Designing a minibinder against bacterial acylphosphatase

Our target is a bacterial acylphosphatase, with this sequence: MDDGAASGSRARVRAVVRGRVQGVGYRWSARIAAERLALGGFATNRPDGSVLVEAEGPPADVDALLDWLRRGPPGALVTAVDAESVPPDGDTVFRII

We start from this minibinder of 87 residues: SEIDEEEIKEMFEEVLEFWIRFVRKIAKQKKISSKRVEKIIRKLEKFAKKNEKYLKREAREEDLDLDDVQDLFSFLLWQKVERAFKQ

Modelled complex:
């Protein structure tokens, strides 16, 4: 099988970011961070005030995004990031939805 | 969806006011002169006004809601503030 070198483990995480995180540029800043890491996925505001982020790509780059999520942009006050592994979805672009 | 004109105007004013207060807070901590602080704020106000027009157009063209526009506006003002303190 000539494609047996299909490589690169892919990780996908689903992270719920809590705190004062909506209306402070969080989703747009997350998109920039994810794009710099070439990650696919999305960021969206939830009705409970949290931001849901899913990010997919090489595990080390996904971990780097998670580290950024815990900091956020200067206007944010991140109090918690609850992340879990989920199956990859094949996303190659990061969107705000 | 169409964003209400008065609602978006109020949002722009509130976000700008937040970042002006942020600038003054940082300037006090860094002991930056009042004259330099006011120059930074004037540049921020001018930048904000320029981007209000841009964001209204983007919201219509990209179908952004008020929350989306607020996030983007806050992001742009933060970048401007960050650059202002780095010269």
């Amino acid at each position: 099988m000539d494609d047996g070198a299909a490589s690169g483990s892919r990780a996908r995480v689903r992270a719920v970011v809590r705190g004062r995180v909506q209306g402070v540029g969080y989703r747009w800043s997350a998109r920039i961070a994810a794009e710099r890491l070439a990650l696919g996925g999305f960021a969206t505001n939830r009705p409970d005030g949290s931001v849901l982020v899913e990010a997919e790509g090489p595990p080390a780059d996904v971990d780097a995004l998670l580290d950024w999520l815990r900091r956020g942009p200067p206007g944010a006050l991140v109090t918690a990031v609850d992340a879990e592994s989920v199956p990859p979805d094949g996303d190659t672009v990061f969107r705000i939805i | 969806s169409e964003i209400d004109e008065e609602e978006i105007k109020e949002m722009f004013e509130e976000v700008l006011e937040f970042w002006i207060r942020f600038v003054r807070k940082i300037a006090k901590q860094k002991k930056i002169s009042s004259k330099r602080v006011e120059k930074i704020i004037r540049k921020l106000e001018k930048f904000a006004k320029k981007n209000e027009k841009y964001l209204k157009r983007e919201a219509r063209e990209e179908d952004l809601d008020l929350d989306d526009v607020q996030d983007l506006f806050s992001f742009l003002l933060w970048q401007k503030v960050e650059r202002a303190f780095k010269q």

All the structures and binding effects here are computed, and would need experiments to confirm them.

We begin with the binder carrying F18H, which is predicted to bind less well than the starting design, our current lead. Phe18, in the binder's first helix, rests against Gly75 in a target loop. Glycine has no side chain, so a flat ring can lie close to its backbone. Histidine is smaller and more polar and may cover that spot less well, though the variant cannot be placed on the target with confidence.

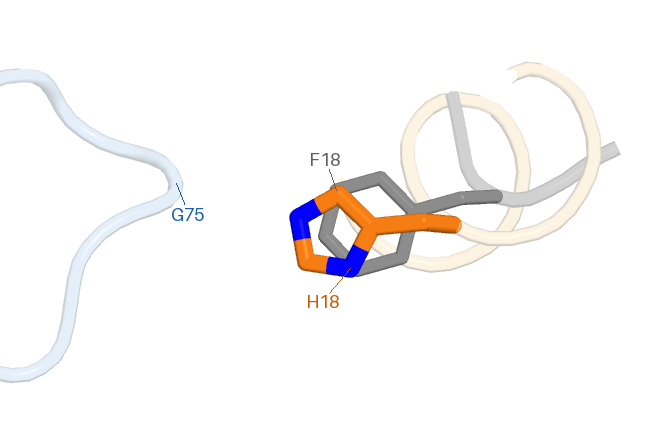
The F18H swap near target Gly75, with the old side chain in gray, the new one in orange and the target in blue. These views use one predicted model apiece and draw its polar contacts as dashes; some don't hold up in repeat predictions, and the text doesn't count them.

With L72F introduced, the predicted affinity falls below that of the current lead. Leu72, in the binder's third helix, lies against Trp28 on a target helix. Aromatic rings can pair well, but here no reliable arrangement of the complex emerges. Perhaps the larger, stiffer phenylalanine does not fit where leucine does.

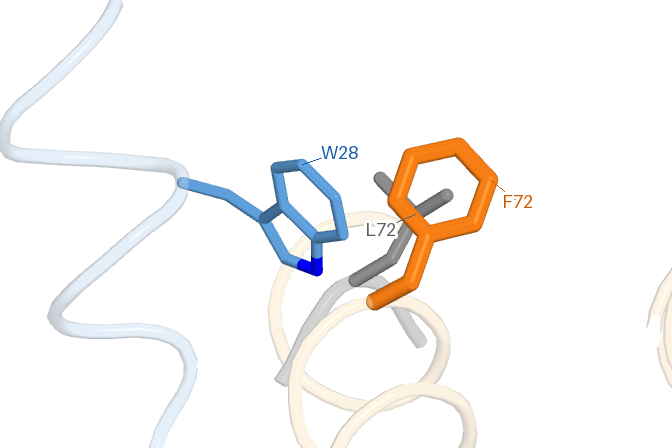
The binder's L72F swap beside target Trp28.

Introduced into the current lead, F75L produces a computed loss in binding. Phe75, also in the binder's third helix, covers the target's Trp28, Ser29 and Ile32. Leucine keeps the hydrophobic character but gives up the broad ring. Its contacts are uncertain, so we can only infer that being hydrophobic is not enough for this patch.

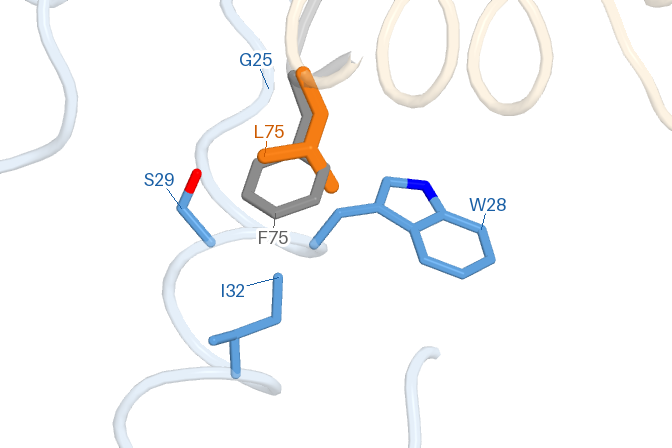
The F75L swap with target Gly25, Trp28, Ser29 and Ile32.

Set against the current lead, the L72A variant ranks lower for predicted binding. This time the binder's Leu72 shrinks to a side chain of just a methyl group. We get no dependable picture of the complex, but alanine probably falls short of the target's Trp28, which leucine reaches.

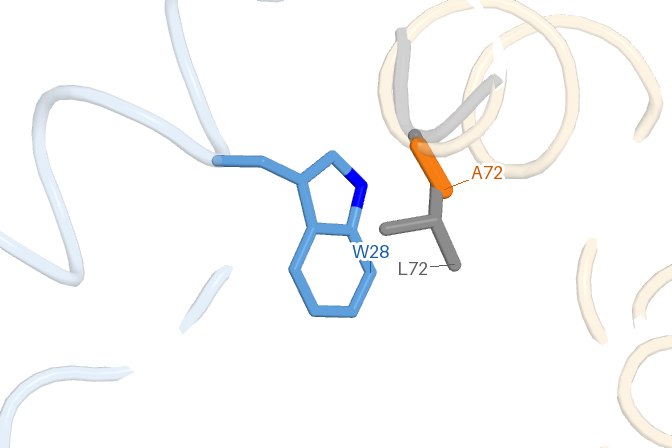
The L72A variant laid onto the earlier design's pose, beside target Trp28.

If the binder takes on F75E, its engagement with the target is expected to weaken. The swap puts a negative charge where the binder's ring met target Trp28, Ser29 and Ile32. Burying a carboxylate against a largely nonpolar surface is generally costly. Where the glutamate would sit is unresolved, but both swaps at this position are consistent with a need for the ring.

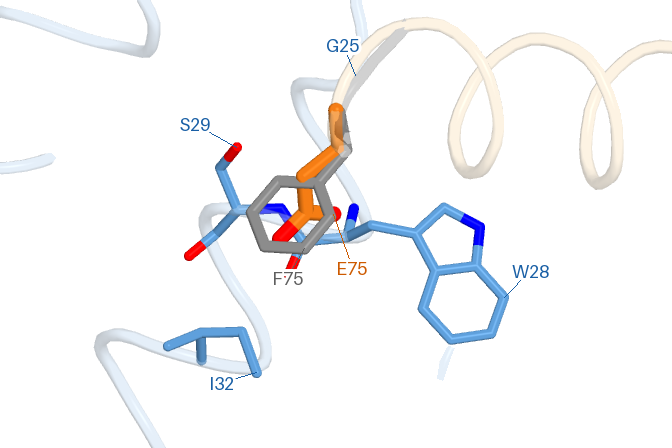
The F75E variant overlaid on the earlier design's pose, with target Gly25, Trp28, Ser29 and Ile32.

Now take the binder carrying L72Y, which underperforms the current lead in modelled binding. Leucine's contact with target Trp28 gives way to an uncertain placement. Tyrosine and phenylalanine are larger than leucine, alanine is smaller, and all fare worse, which suggests that this position suits a medium-sized aliphatic side chain.

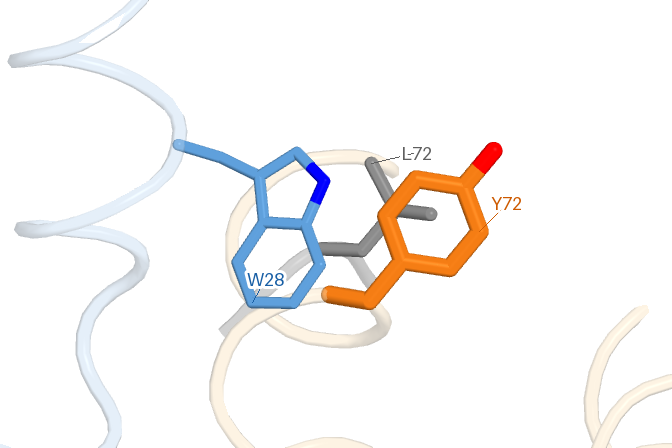
The binder's L72Y swap next to target Trp28.

With Q70Y in place, the computed affinity drops. Gln70, in the binder's third helix, sits against Gly23 in a target loop. A bulky tyrosine may be harder to accommodate there than a flexible glutamine, but without a trustworthy structure for the variant, that remains a guess.

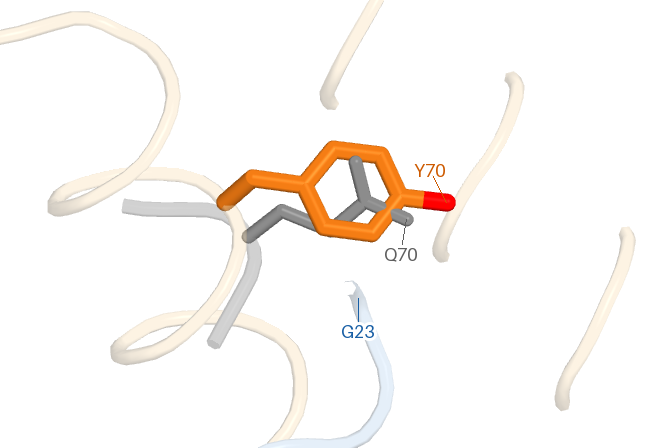
The Q70Y swap near target Gly23.

Made in the current lead, D67Q brings a predicted loss in binding. Asp67, in the binder's third helix, forms a hydrogen bond through its backbone to target Arg27. Glutamine has the same backbone, so that contact alone does not explain the result, and the new contacts are unclear. Losing a negative charge near the arginine is one possible cause.

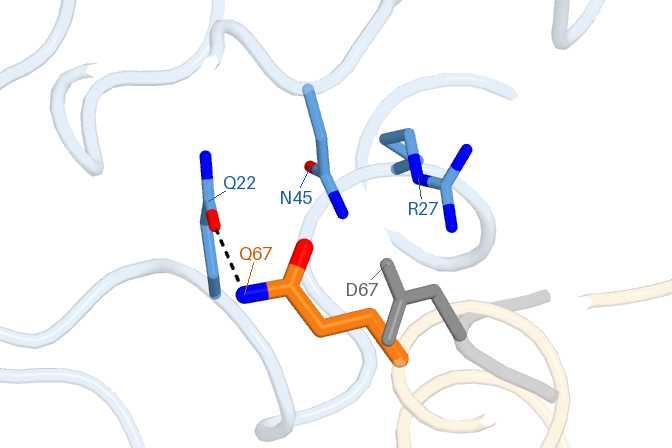
The D67Q swap with target Gln22, Arg27 and Asn45.

Compared with the current lead, the D71Y variant comes out lower for computed binding. Asp71, in the binder's third helix, hydrogen bonds to the backbone of target Gly23, Val24 and Gly25, touches Gly25 and Trp28, and forms a salt bridge with Arg27. A compact carboxylate suits a site that offers backbone amides beside a positive charge. Tyrosine is neutral and much larger, which plausibly explains why the variant finds no convincing fit.

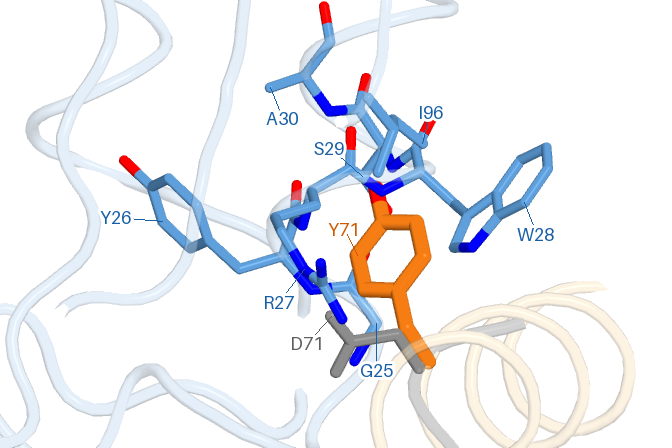
The D71Y variant laid onto the earlier design's pose, with target residues including Gly25, Tyr26, Arg27 and Trp28.

If we give the binder S74N, its hold on the target is predicted to suffer. Ser74, in the binder's third helix, hydrogen bonds to the backbone of target Gly23 and nestles against Val24. Asparagine can form hydrogen bonds too, but it may be too long for such a close approach. Its position remains undetermined.

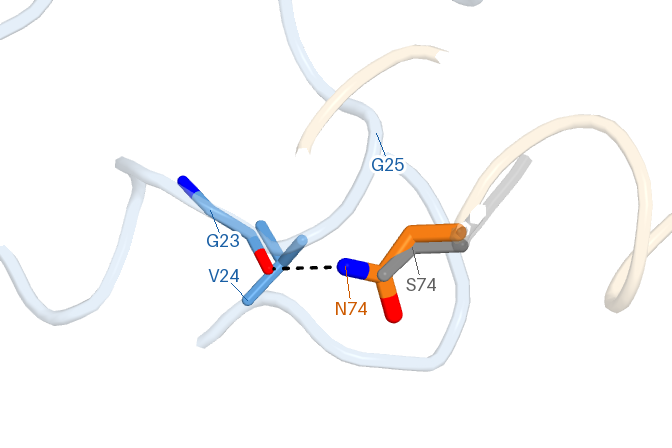
The S74N swap with target Gly23, Val24 and Gly25.

Now take the binder carrying K49V, which outperforms the current lead in modelled binding. Position 49 is in the binder's second helix, and neither lysine nor valine keeps up a contact with the target, so the contacts do not explain the gain. An indirect effect on how the helices settle is possible. We carry K49V forward, and this variant becomes the current lead.

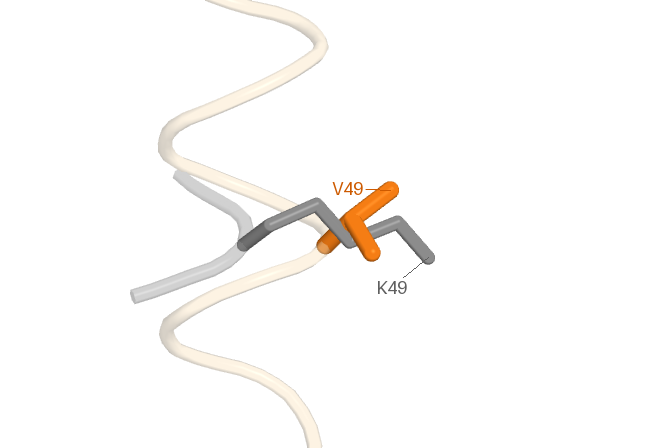
The K49V swap, with no target residue close enough to be drawn.

With L72F introduced alongside K49V, the predicted affinity falls sharply. The binder's Leu72 still meets target Trp28 in the current lead, and phenylalanine again leaves the complex poorly defined. The apparent preference for leucine thus holds with either residue at binder position 49.

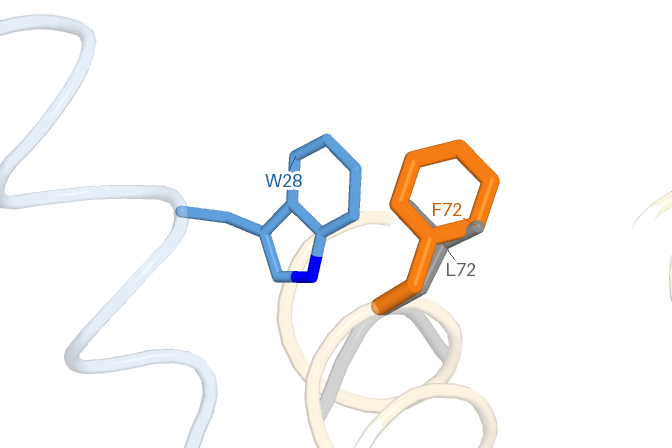
The L72F swap and the target's Trp28.

Introduced into the current lead, F18D produces a large computed loss in binding. In this lead, the binder's Phe18 touches Arg20, on a target strand, as well as target Gly75. You might expect aspartate to pair with the arginine, but no well-defined complex appears. The likely lesson is that a short, charged side chain cannot replace the surface of the ring.

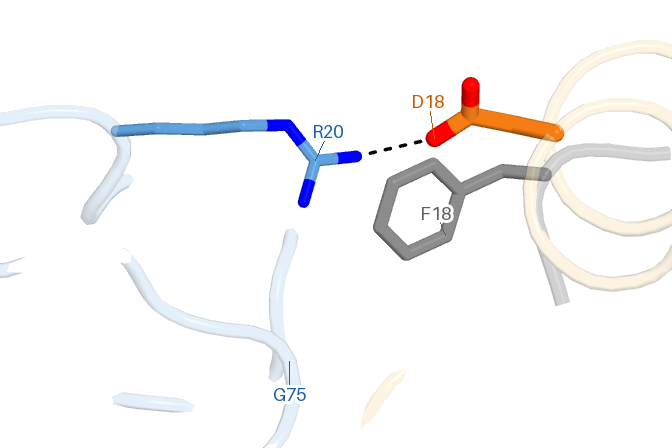
The F18D swap with target Arg20 and Gly75.

Set against the current lead, the W78M variant ranks far higher for predicted binding. Trp78, in the binder's third helix, touched target Pro73 and Pro74 in the starting design, but meets only Pro74 in the current lead. Methionine reaches both prolines, and the binder's Glu82 also comes into contact with Pro74. A slim, flexible, nonpolar chain may follow this loop better than a rigid indole does, letting the helix settle against it. The current lead now carries K49V/W78M.

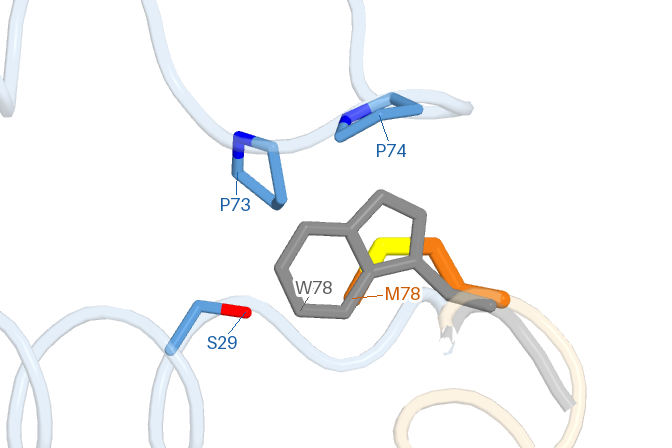
The W78M swap with target Ser29, Pro73 and Pro74.

If this lead takes on F18H, its engagement with the target is expected to weaken. The binder's Phe18 now lies against target Arg20, Val24 and Gly75. Histidine trades that packing for a hydrogen bond to Arg20. The new bond apparently does not repay the lost nonpolar contact, a reading that also fits the earlier histidine and aspartate trials.

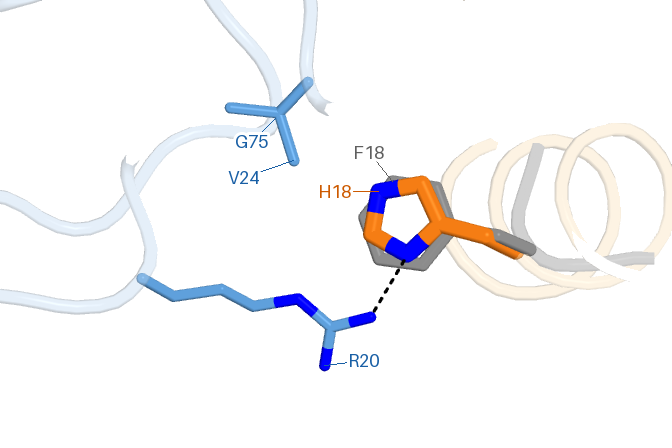
The F18H swap with target Arg20, Val24 and Gly75.

Now take the binder carrying V69A, which is predicted to bind less well than the current lead. Val69 is in the binder's third helix, and neither it nor the alanine makes lasting contact with the target. The interface offers no direct explanation, though valine may help support the helix that presents so many contacting residues.

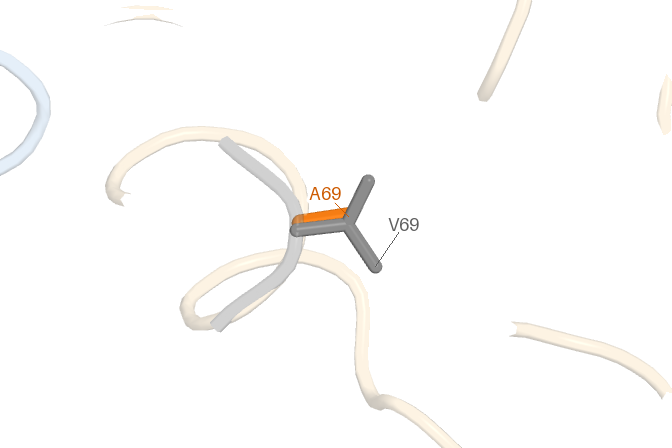
The V69A swap, with no target residue near enough to be drawn.

With F22V introduced, the computed affinity falls below that of the current lead. Phe22, in the binder's first helix, leans on target Pro74 and Gly75, whereas valine has no consistent contact with the target. Aromatic rings often sit well against proline, and valine, although hydrophobic, is probably too short to reach.

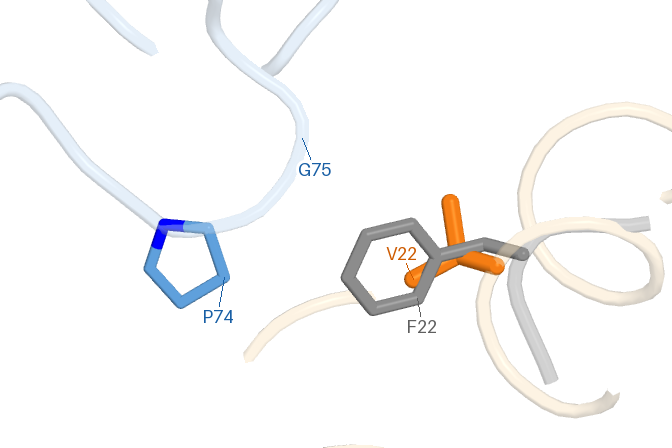
The F22V swap with target Pro74 and Gly75.

The best design overall is therefore K49V/W78M. It is predicted to bind far better than the starting design, and its interface is modelled with confidence.

Here is its sequence: SEIDEEEIKEMFEEVLEFWIRFVRKIAKQKKISSKRVEKIIRKLEKFAVKNEKYLKREAREEDLDLDDVQDLFSFLLMQKVERAFKQ

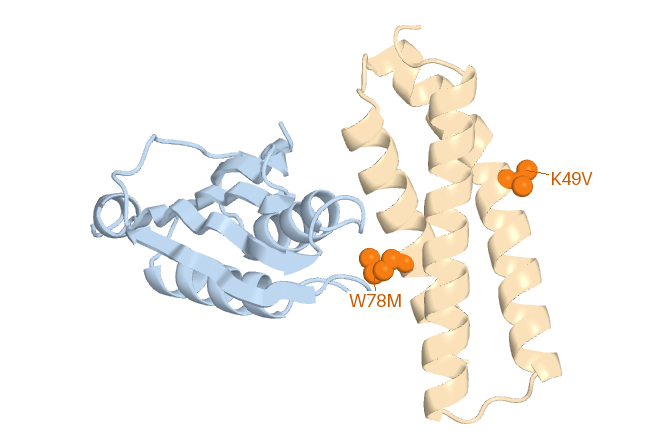
The whole final complex, with the target in pale blue, the binder in pale orange and the changed side chains, Val49 and Met78, as orange spheres.

So what does this target want from a binder? The predictions favor a polar anchor on the binder's third helix. In the final model, the binder's Asp71 hydrogen bonds to the backbone of target Gly25, Tyr26, Arg27 and Trp28, where a loop runs into a helix. Both it and the binder's Asp68 form salt bridges with target Arg27, although Asp68 was never varied. Nearby on the binder, the predictions favor keeping the acidic Asp67, along with the flexible Gln70 and the small Ser74 against target Gly23.

Around that anchor, they favor nonpolar side chains of particular shapes. Against the target helix bearing Trp28, that means the binder's medium-sized Leu72 and aromatic Phe75. Against target Pro73 and Pro74, it means a flexible methionine at binder position 78, with Glu82 alongside. The binder's first helix covers target Pro74 and Gly75 with the rings of Phe18, Phe22 and the untested Trp19. Away from the contacts, valine is favored at binder positions 49 and 69, for reasons that remain unclear.

The predictions argue against trading the binder's phenylalanines at 18, 22 and 75 for smaller or more polar residues, removing the charge at 67 or 71, adding bulk at 70 or 74, and replacing Leu72 with either a ring or alanine. On this surface, a side chain seems to need the appropriate size and shape as much as the appropriate chemistry.